# Mutating a nanobody against the VapC endonuclease

The target is the bacterial tRNA(fMet)-specific endonuclease VapC.

Target sequence: MKYLLDTDHISCIQRRSRQDFQRLKSRMARYSSQDFALSIISFHEQTLGAHTFINRAKNNAEILKGYTLLREILQDFSKFPVLAFDEKALMIFERLQKKKVRIGTMDLKIASIALSRDLVLLTRNDQDFIKVPDLKMEDWISEV

Starting nanobody, numbered sequentially along the chain: EVQLVESGGGLVQAGGSLRLSCVASGINIRNHDMAWYRQPPGNERDWVATIYKDDISYADSVKGRFTVSRDNAKNTLYLQMNSLEPEDTATYYCWDMDAWIWGQGTLVTVSS

Predicted starting complex, target first:
């Protein structure tokens, strides 16, 4: 296990029909599926979006679409190991908060999971994640 | 055992056509994200085409000449290759992203 996917890379995989996806997929094809992991934080972020859509549904078609979206999130996240926000990640998260690392709370939790497992974070958001000490990161979506 | 087996490769003259097959066993490839890749001699493996549900995409170098299709009843993915050029010479691989499985490849040689 080498790589943790940030939510932006997961979303790229889920869309599947864009040029960015073909680039990401081709790079991932060089590795074993066991080299990649997802985080419970990204699952949390996406399920919040699906929950909001379901709560705003105005008709039966939108209700059906909302639960289809939720089911698809579950299926997509079942394809890779989903890492917990465990006690090791929490200790790192608290340490980073004491150092006043100024990035979004969800992003800081994702970074803490990556650090706790010595994983390289795959993200497009190098502007924020560069602020996290010792975090290894790569961008497999953007043009080189 | 889960396997993908490619077939249909061979020697063909430039301008000719071939149809490659990728037969899956041990899994159902219906609605899987499937792709064709090719590895020219002495080079890295290149993406050729992808099929996911109704979405099909092609590399620019093969667009208009190659066609991907899937027969769910036969659990088989196809690559129809028309107007073949010497640059299409490669070992062609089928890949299932959902199962993370490669076939062993089938060699296509296009002579000038």
């Amino acid at each position: 296990m080498k790589y943790l996917l940030d939510t932006d890379h997961i979303s790229c995989i889920q869309r599947r029909s864009r040029q960015d996806f073909q680039r990401l997929k081709s790079r991932m094809a060089r590795y074993s599926s066991q080299d990649f992991a997802l985080s419970i934080i990204s699952f949390h972020e996406q399920t919040l979006g699906a929950h909001t859509f379901i709560n705003r549904a105005k008709n039966n078609a939108e209700i059906l679409k909302g639960y289809t979206l939720l089911r698809e999130i579950l299926q997509d996240f079942s394809k890779f190991p989903v890492l917990a926000f465990d006690e090791k990640a929490l200790m790192i998260f608290e340490r980073l908060q004491k150092k006043k690392v100024r990035i979004g709370t969800m992003d800081l939790k994702i970074a803490s999971i990556a650090l706790s497992r010595d994983l390289v974070l795959l993200t497009r958001n190098d502007q924020d994640f560069i602020k996290v000490p010792d975090l290894k990161m790569e961008d497999w979506i953007s043009e080189v | 055992e889960v396997q993908l087996v490619e077939s249909g490769g061979g020697l063909v003259q430039a301008g000719g056509s071939l149809r490659l097959s990728c037969v899956a066993s041990g899994i159902n490839i219906r609605n899987h994200d499937m792709a064709w890749y090719r590895q020219p001699p002495g080079n890295e493996r290149d993406w050729v085409a992808t099929i996911y549900k109704d979405d099909i995409s092609y590399a620019d170098s093969v667009k208009g000449r190659f066609t991907v299709s899937r027969d769910n009843a036969k659990n088989t993915l196809y690559l129809q290759m028309n107007s073949l050029e010497p640059e299409d010479t490669a070992t062609y691989y089928c890949w299932d992203m959902d199962a993370w499985i490669w076939g062993q490849g089938t060699l296509v040689t296009v002579s000038s």

All structures and binding effects here are computed estimates that would need testing in the laboratory.

## Step 1: W100K

Does predicted binding go up, down or stay flat when the starting nanobody takes the mutation W100K?

It goes sharply down. In the binder's CDR3, W100 rests against the target's M28, S32, S33, F36 and F80 and hydrogen bonds to the backbone of target Y31. With lysine, the model cannot place the nanobody reliably. A flexible, charged chain is probably a poor substitute for a flat ring in this partly hydrophobic patch. The starting design remains the current lead.

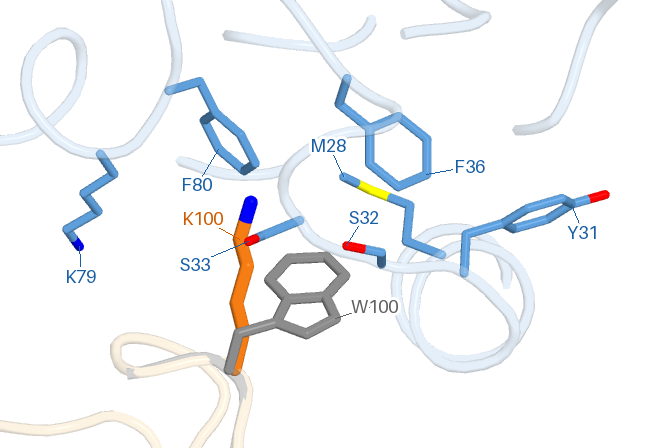
W100K is laid onto the earlier pose near target M28, F36 and F80, with the old side chain gray, the new one orange and target residues blue. These views use one predicted model apiece and draw its polar contacts as dashes; the description keeps to bonds found in a majority of the models.

## Step 2: D98G

Imagine a nanobody that differs from the current lead only by D98G. How would its predicted affinity compare?

It would be lower. The binder's D98, in CDR3, forms salt bridges with target R16 and K79, and the glycine variant has no dependable pose. Glycine removes the negative charge and makes the loop more flexible, and either change could contribute. The mutation is dropped.

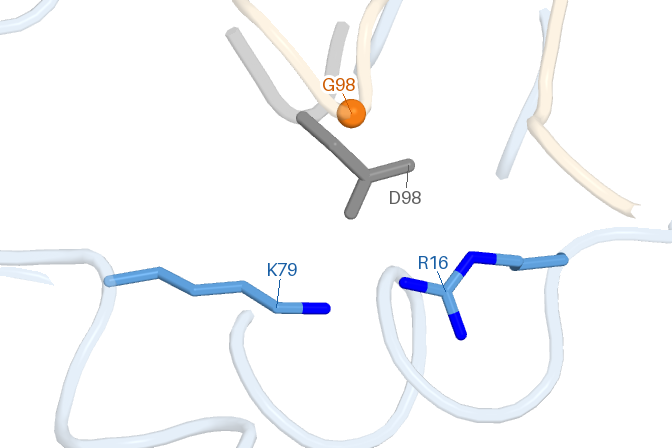
D98G is shown with target R16 and K79.

## Step 3: D33K/S57D/W95T/D98Y

Is modelled binding impaired by D33K/S57D/W95T/D98Y?

Yes, severely, and no convincing complex emerges. In the current lead, D33 in CDR1 pairs with target R16 and K25 and touches F21, while S57 in CDR2 only grazes target Q22. In CDR3, W95 lies against target K25 and A29, and D98 pairs with R16 and K79. Losing both acids and putting a lysine among the target's positive charges is a plausible cause, although the four mutations cannot be judged separately. None is kept.

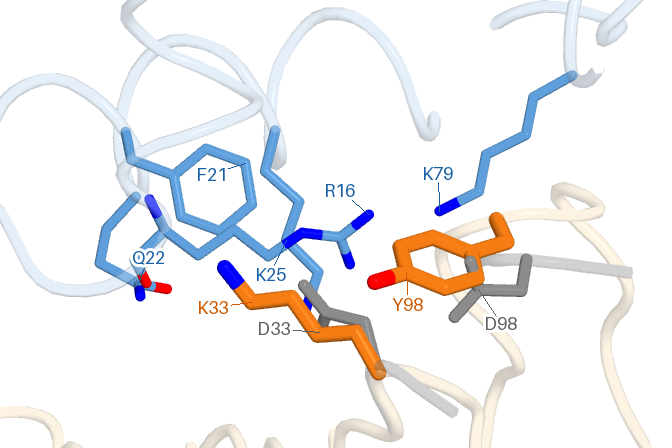
D98Y and D33K are laid onto the earlier pose beside target R16, F21, K25 and K79.

## Step 4: M97E

Up, down or flat: where does predicted binding go after M97E?

It goes up. The binder's M97, in CDR3, leans on target F21 and K25. Glutamate gives up F21 but stays against K25 and adds a salt bridge to it, which likely explains the gain.

Elsewhere, the binder's framework W102 gains a hydrogen bond to the backbone of target A29. Binder D33, D55 and W95 lose their close contacts with target F21, S17 and K25, respectively. This variant becomes the current lead.

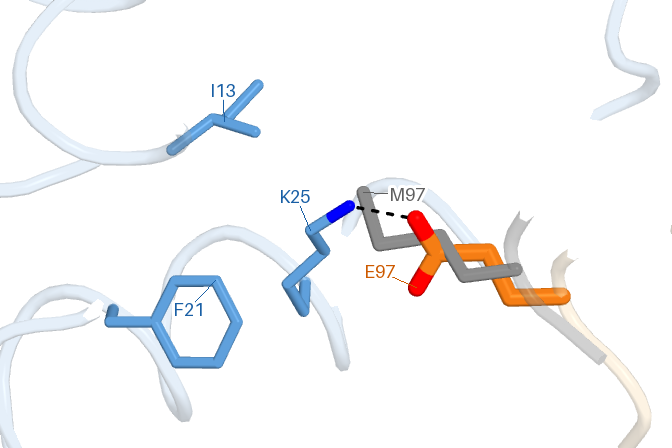
M97E is shown with target I13, F21 and K25.

## Step 5: D33N/T50I/Y52V/S57A

Suppose the current lead receives D33N/T50I/Y52V/S57A. How would its computed affinity compare?

It would be far lower, with no settled binding position. Asparagine cannot reproduce the salt bridge from binder D33 to target R16. In CDR2, isoleucine lacks the hydroxyl with which T50 can hydrogen bond to target Q22, and valine is much smaller than the Y52 that lies against R16. Binder S57 has only a marginal contact with Q22 to lose. Weakening the hold on both R16 and Q22 may be the trouble, and the set is discarded.

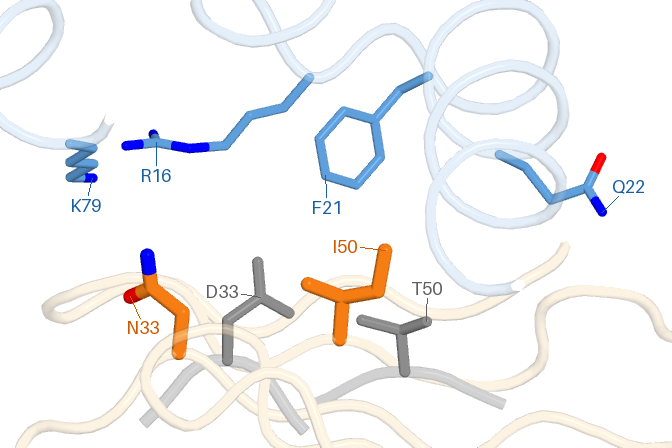
T50I and D33N are shown with target R16, F21, Q22 and K79.

## Step 6: D33M/Y52L/S57G

Does D33M/Y52L/S57G impair predicted binding?

Yes, greatly, and the pose becomes uncertain. Target R16 has a salt bridge to binder D33 and rests against the ring of Y52, whereas binder S57 just brushes target Q22. Methionine and leucine offer hydrophobic surface, but an arginine is generally better served by a negative charge or an aromatic face. That may account for the drop, though no single mutation is isolated. The current lead is unchanged.

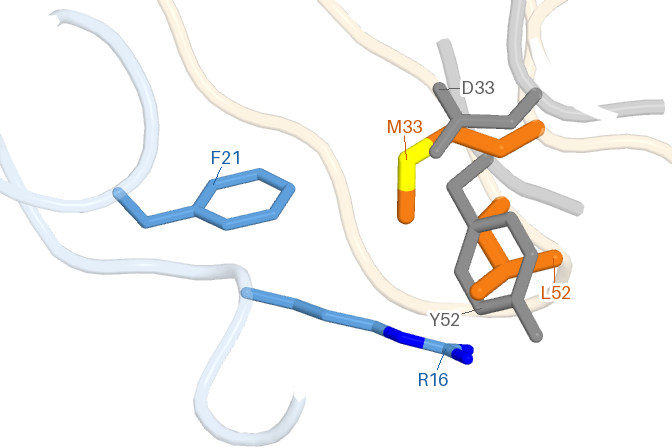
D33M and Y52L are shown with target R16 and F21.

## Step 7: N28S/D33E/D55S/E97D

After N28S/D33E/D55S/E97D, is modelled binding up, down or flat?

It is up. Binder positions 28 in CDR1 and 55 in CDR2 make no lasting contact with the target before or after. The longer E33 keeps the salt bridge to target R16, and the shorter D97 keeps the one to K25 while losing its snug fit against that lysine.

Both positions evidently tolerate either acid in this combination, but the contacts do not explain the improvement. All four mutations pass into the current lead.

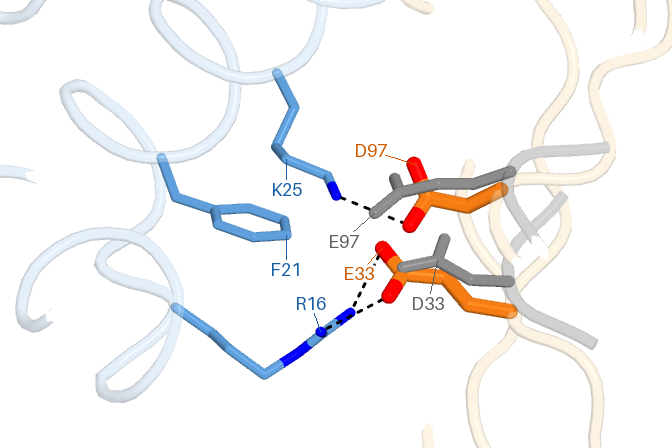
D33E and E97D are shown with target R16, F21 and K25.

## Step 8: K53W/S57T/W95M

Picture the current lead with K53W/S57T/W95M. How would its expected affinity compare?

It would be higher. In the binder's CDR2, K53 has no steady partner, whereas tryptophan reaches the target's helical Q75. T57 trades serine's faint contact with target Q22 for a place against R16 and a hydrogen bond to that loop residue's backbone. In CDR3, methionine gives up the contact that W95 makes with target A29.

The pose also shifts. Binder E33 now lies against target R16 and adds a salt bridge to K79. Framework Y37 moves from target S26, losing a hydrogen bond, to A29, and framework W47 loses a hydrogen bond to Q22. The fuller grip around R16 and the new Q75 contact may outweigh these losses, but the credit belongs to the set. All three mutations are carried forward.

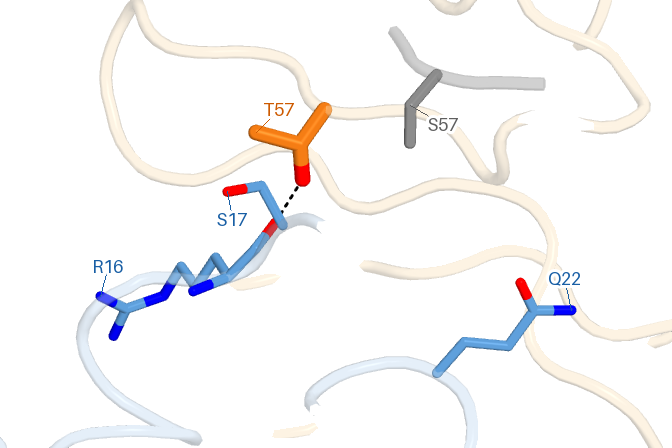
S57T is shown with target R16, S17 and Q22.

## Step 9: Y52T/T57L/D97T

Is predicted binding impaired by Y52T/T57L/D97T?

Yes, heavily, and the model finds no trustworthy arrangement. In the current lead, Y52 and T57 both touch target R16, T57 hydrogen bonds to its backbone, and D97 now pairs with both K25 and K79. The mutations remove a ring, a hydroxyl and a negative charge from these binder positions, and any of those losses could matter. They are not kept.

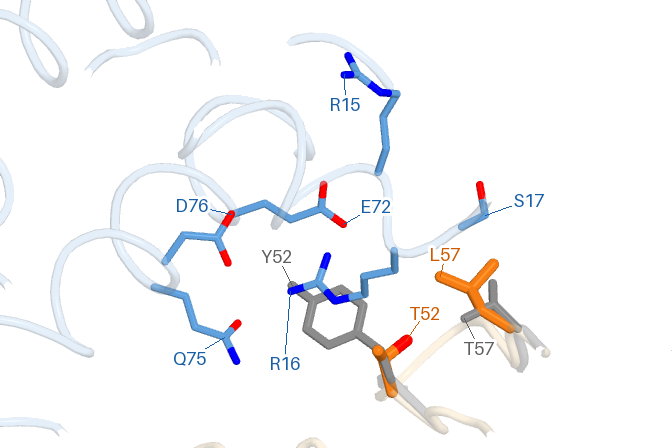
T57L and Y52T are laid onto the earlier pose near target R15, R16, S17, E72, Q75 and D76.

## Step 10: W100H

Up, down or flat: what does W100H do to computed binding?

It stays about flat. Histidine keeps the binder's contacts with target S33 and F80 but loses M28, S32 and F36. It also touches target K79, and its hydrogen bond goes to the backbone of K79 instead of Y31.

Elsewhere, the backbone of binder N31 gains a hydrogen bond to target Q75, and Y52 meets target E72. Against that, binder D97 loses its salt bridge to K79, and E33 comes close to the like-charged target D76. These changes seem to cancel, suggesting that a smaller ring able to hydrogen bond can serve here. The current lead keeps W100.

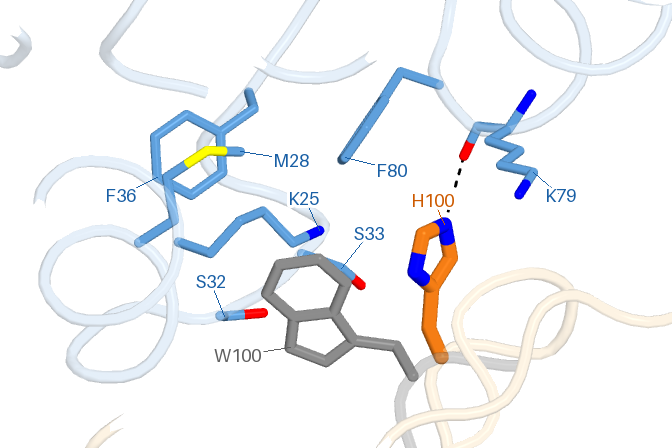
W100H is shown with target residues including S33, F36, K79 and F80.

## Step 11: E33D/T57I/D97Y/D98N

Consider a version of the current lead carrying E33D/T57I/D97Y/D98N. How would its predicted affinity compare?

It would be much lower, and its placement is unresolved. The binder's D97 pairs with target K25 and K79, and D98 with K79, so tyrosine and asparagine strip both acids from CDR3. Isoleucine also removes the hydroxyl of T57 beside the backbone of target R16, while aspartate shortens the E33 side chain that reaches R16 and K79. The lost charge is a likely contributor, and the variant is set aside.

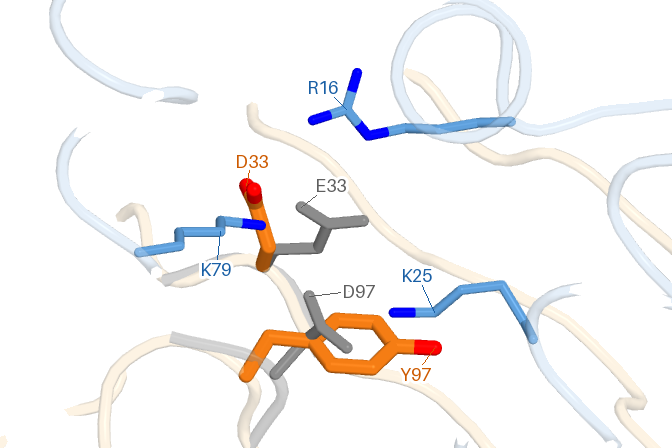
E33D and D97Y are laid onto the earlier pose beside target R16, K25 and K79.

## Step 12: Y52N/D97N/D98T

Does modelled binding suffer with Y52N/D97N/D98T?

Yes, by a large margin, and no reliable pose is found. Binder Y52 loses the ring that lies against target R16, and positions 97 and 98 lose the charges that pair with target K25 and K79. Asparagine and threonine can hydrogen bond but cannot form salt bridges. Polarity alone may therefore be insufficient, although the change at 52 clouds that reading. The current lead stands.

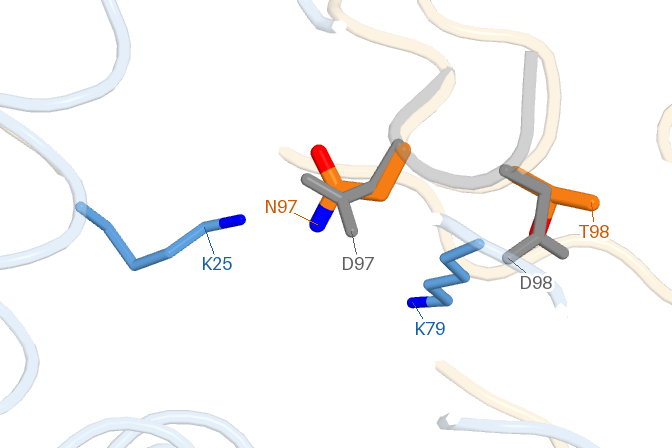
D97N and D98T are laid onto the earlier pose beside target K25 and K79.

## Step 13: D97T

With D97T alone, is predicted binding up, down or flat?

It is far down, and the model cannot settle on a complex. This mutation isolates the binder acid that bridges target K25 and K79, replacing it with a neutral, branched side chain. Together with the predicted gain from M97E, it suggests that negative charge is valuable here. Its effect is also large enough that it could explain step 9 without the other two mutations. D97 stays.

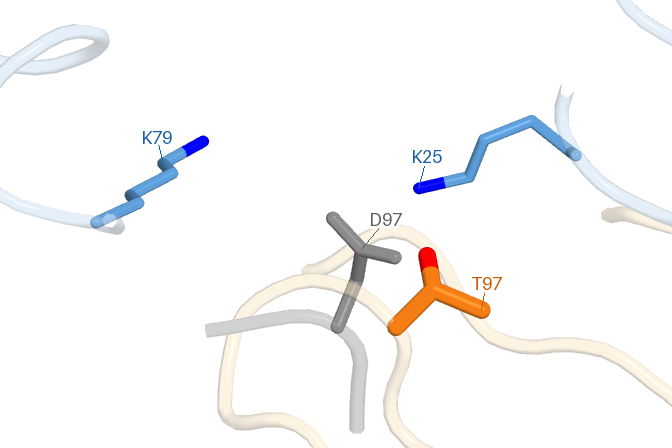
D97T is shown with target K25 and K79.

## Step 14: E33D/Y52F/A59G/D98A

Imagine changing the current lead by E33D/Y52F/A59G/D98A. How would its computed affinity compare?

It would be far lower, even though many contacts survive. Binder D33 retains the salt bridges to target R16 and K79 but no longer fits closely against R16. In CDR2, F52 lies against R16 as tyrosine does, and position 59 skims target Q22 either way. A98 loses the salt bridge to K79 and finds no other partner.

In the binder's framework, D46 loses a hydrogen bond to target Q22, while W47 gains contact with K25. Given step 2, D98A is a reasonable suspect, but it is not tested alone. The set is dropped.

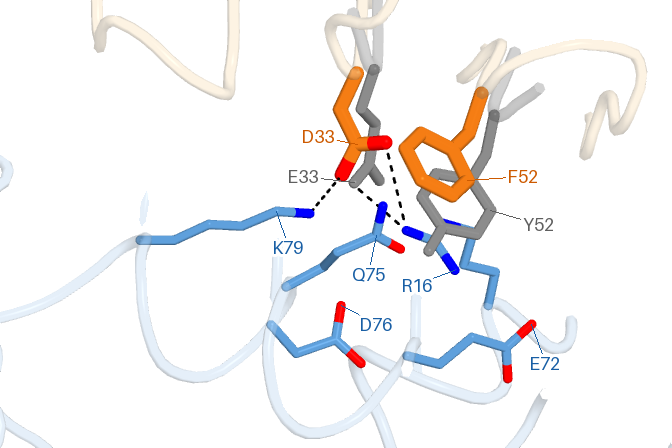
E33D and Y52F are shown with target R16, E72, Q75, D76 and K79.

## Step 15: W100M

Is expected binding impaired by W100M?

Yes, strongly, and the nanobody has no well-defined position. Methionine is hydrophobic, but it lacks the flat face that binder W100 presents to the patch around target M28, F36 and F80. Its side chain also cannot donate a hydrogen bond to the backbone of target Y31. Since histidine is tolerated and lysine is not, a ring with a hydrogen bond donor seems to matter more than hydrophobicity alone. W100 is retained.

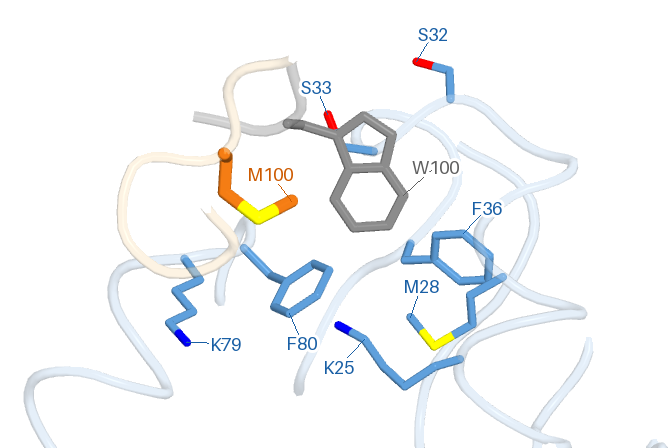
W100M is shown with target residues including M28, S32, F36 and F80.

## What VapC wants from a binder

The best design is the one from step 8, which differs from the start by N28S/D33E/K53W/D55S/S57T/W95M/M97D. It is predicted to bind far better than the starting nanobody, and its interface is modelled with confidence.

Final sequence: EVQLVESGGGLVQAGGSLRLSCVASGISIRNHEMAWYRQPPGNERDWVATIYWDSITYADSVKGRFTVSRDNAKNTLYLQMNSLEPEDTATYYCMDDDAWIWGQGTLVTVSS

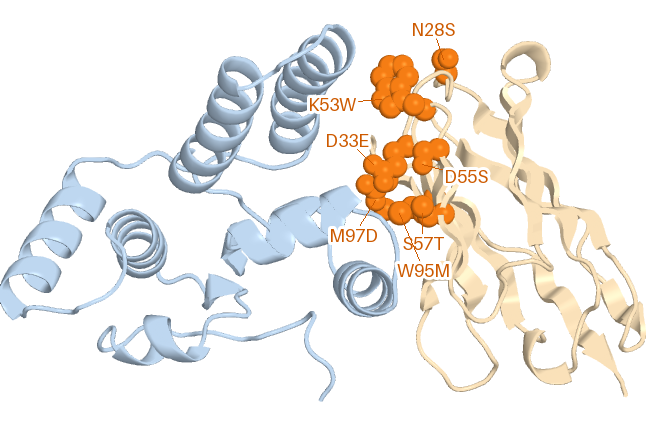
The final complex is shown with the target pale blue, the binder pale orange and the side chains that differ from the start as orange spheres.

The predictions favor acids facing the target's R16, K25 and K79. Binder E33 pairs with R16 and K79, D97 with K25 and K79, and D98 with K79. Single mutations support the acids at 97 and 98, while the evidence at 33 comes only from combinations. At binder position 100, the predictions favor a ring that can donate a hydrogen bond: tryptophan covers the patch around target M28, F36 and F80, and histidine does about as well with different contacts.

In CDR2, the favored design places Y52 and the hydroxyl-bearing T57 against target R16, and W53 against Q75, though none of these is tested alone. The binder's framework completes the interface, with D46 and W47 hydrogen bonding to target Q22 and S26, Y37 and W102 against A29, and E44 against R30.

The predictions most clearly disfavor removing the acid at binder position 97 or 98, or putting a flexible lysine or methionine at 100. Every combination that takes away the negative charge at 33 or the ring at 52 also fares much worse, so those features are best preserved.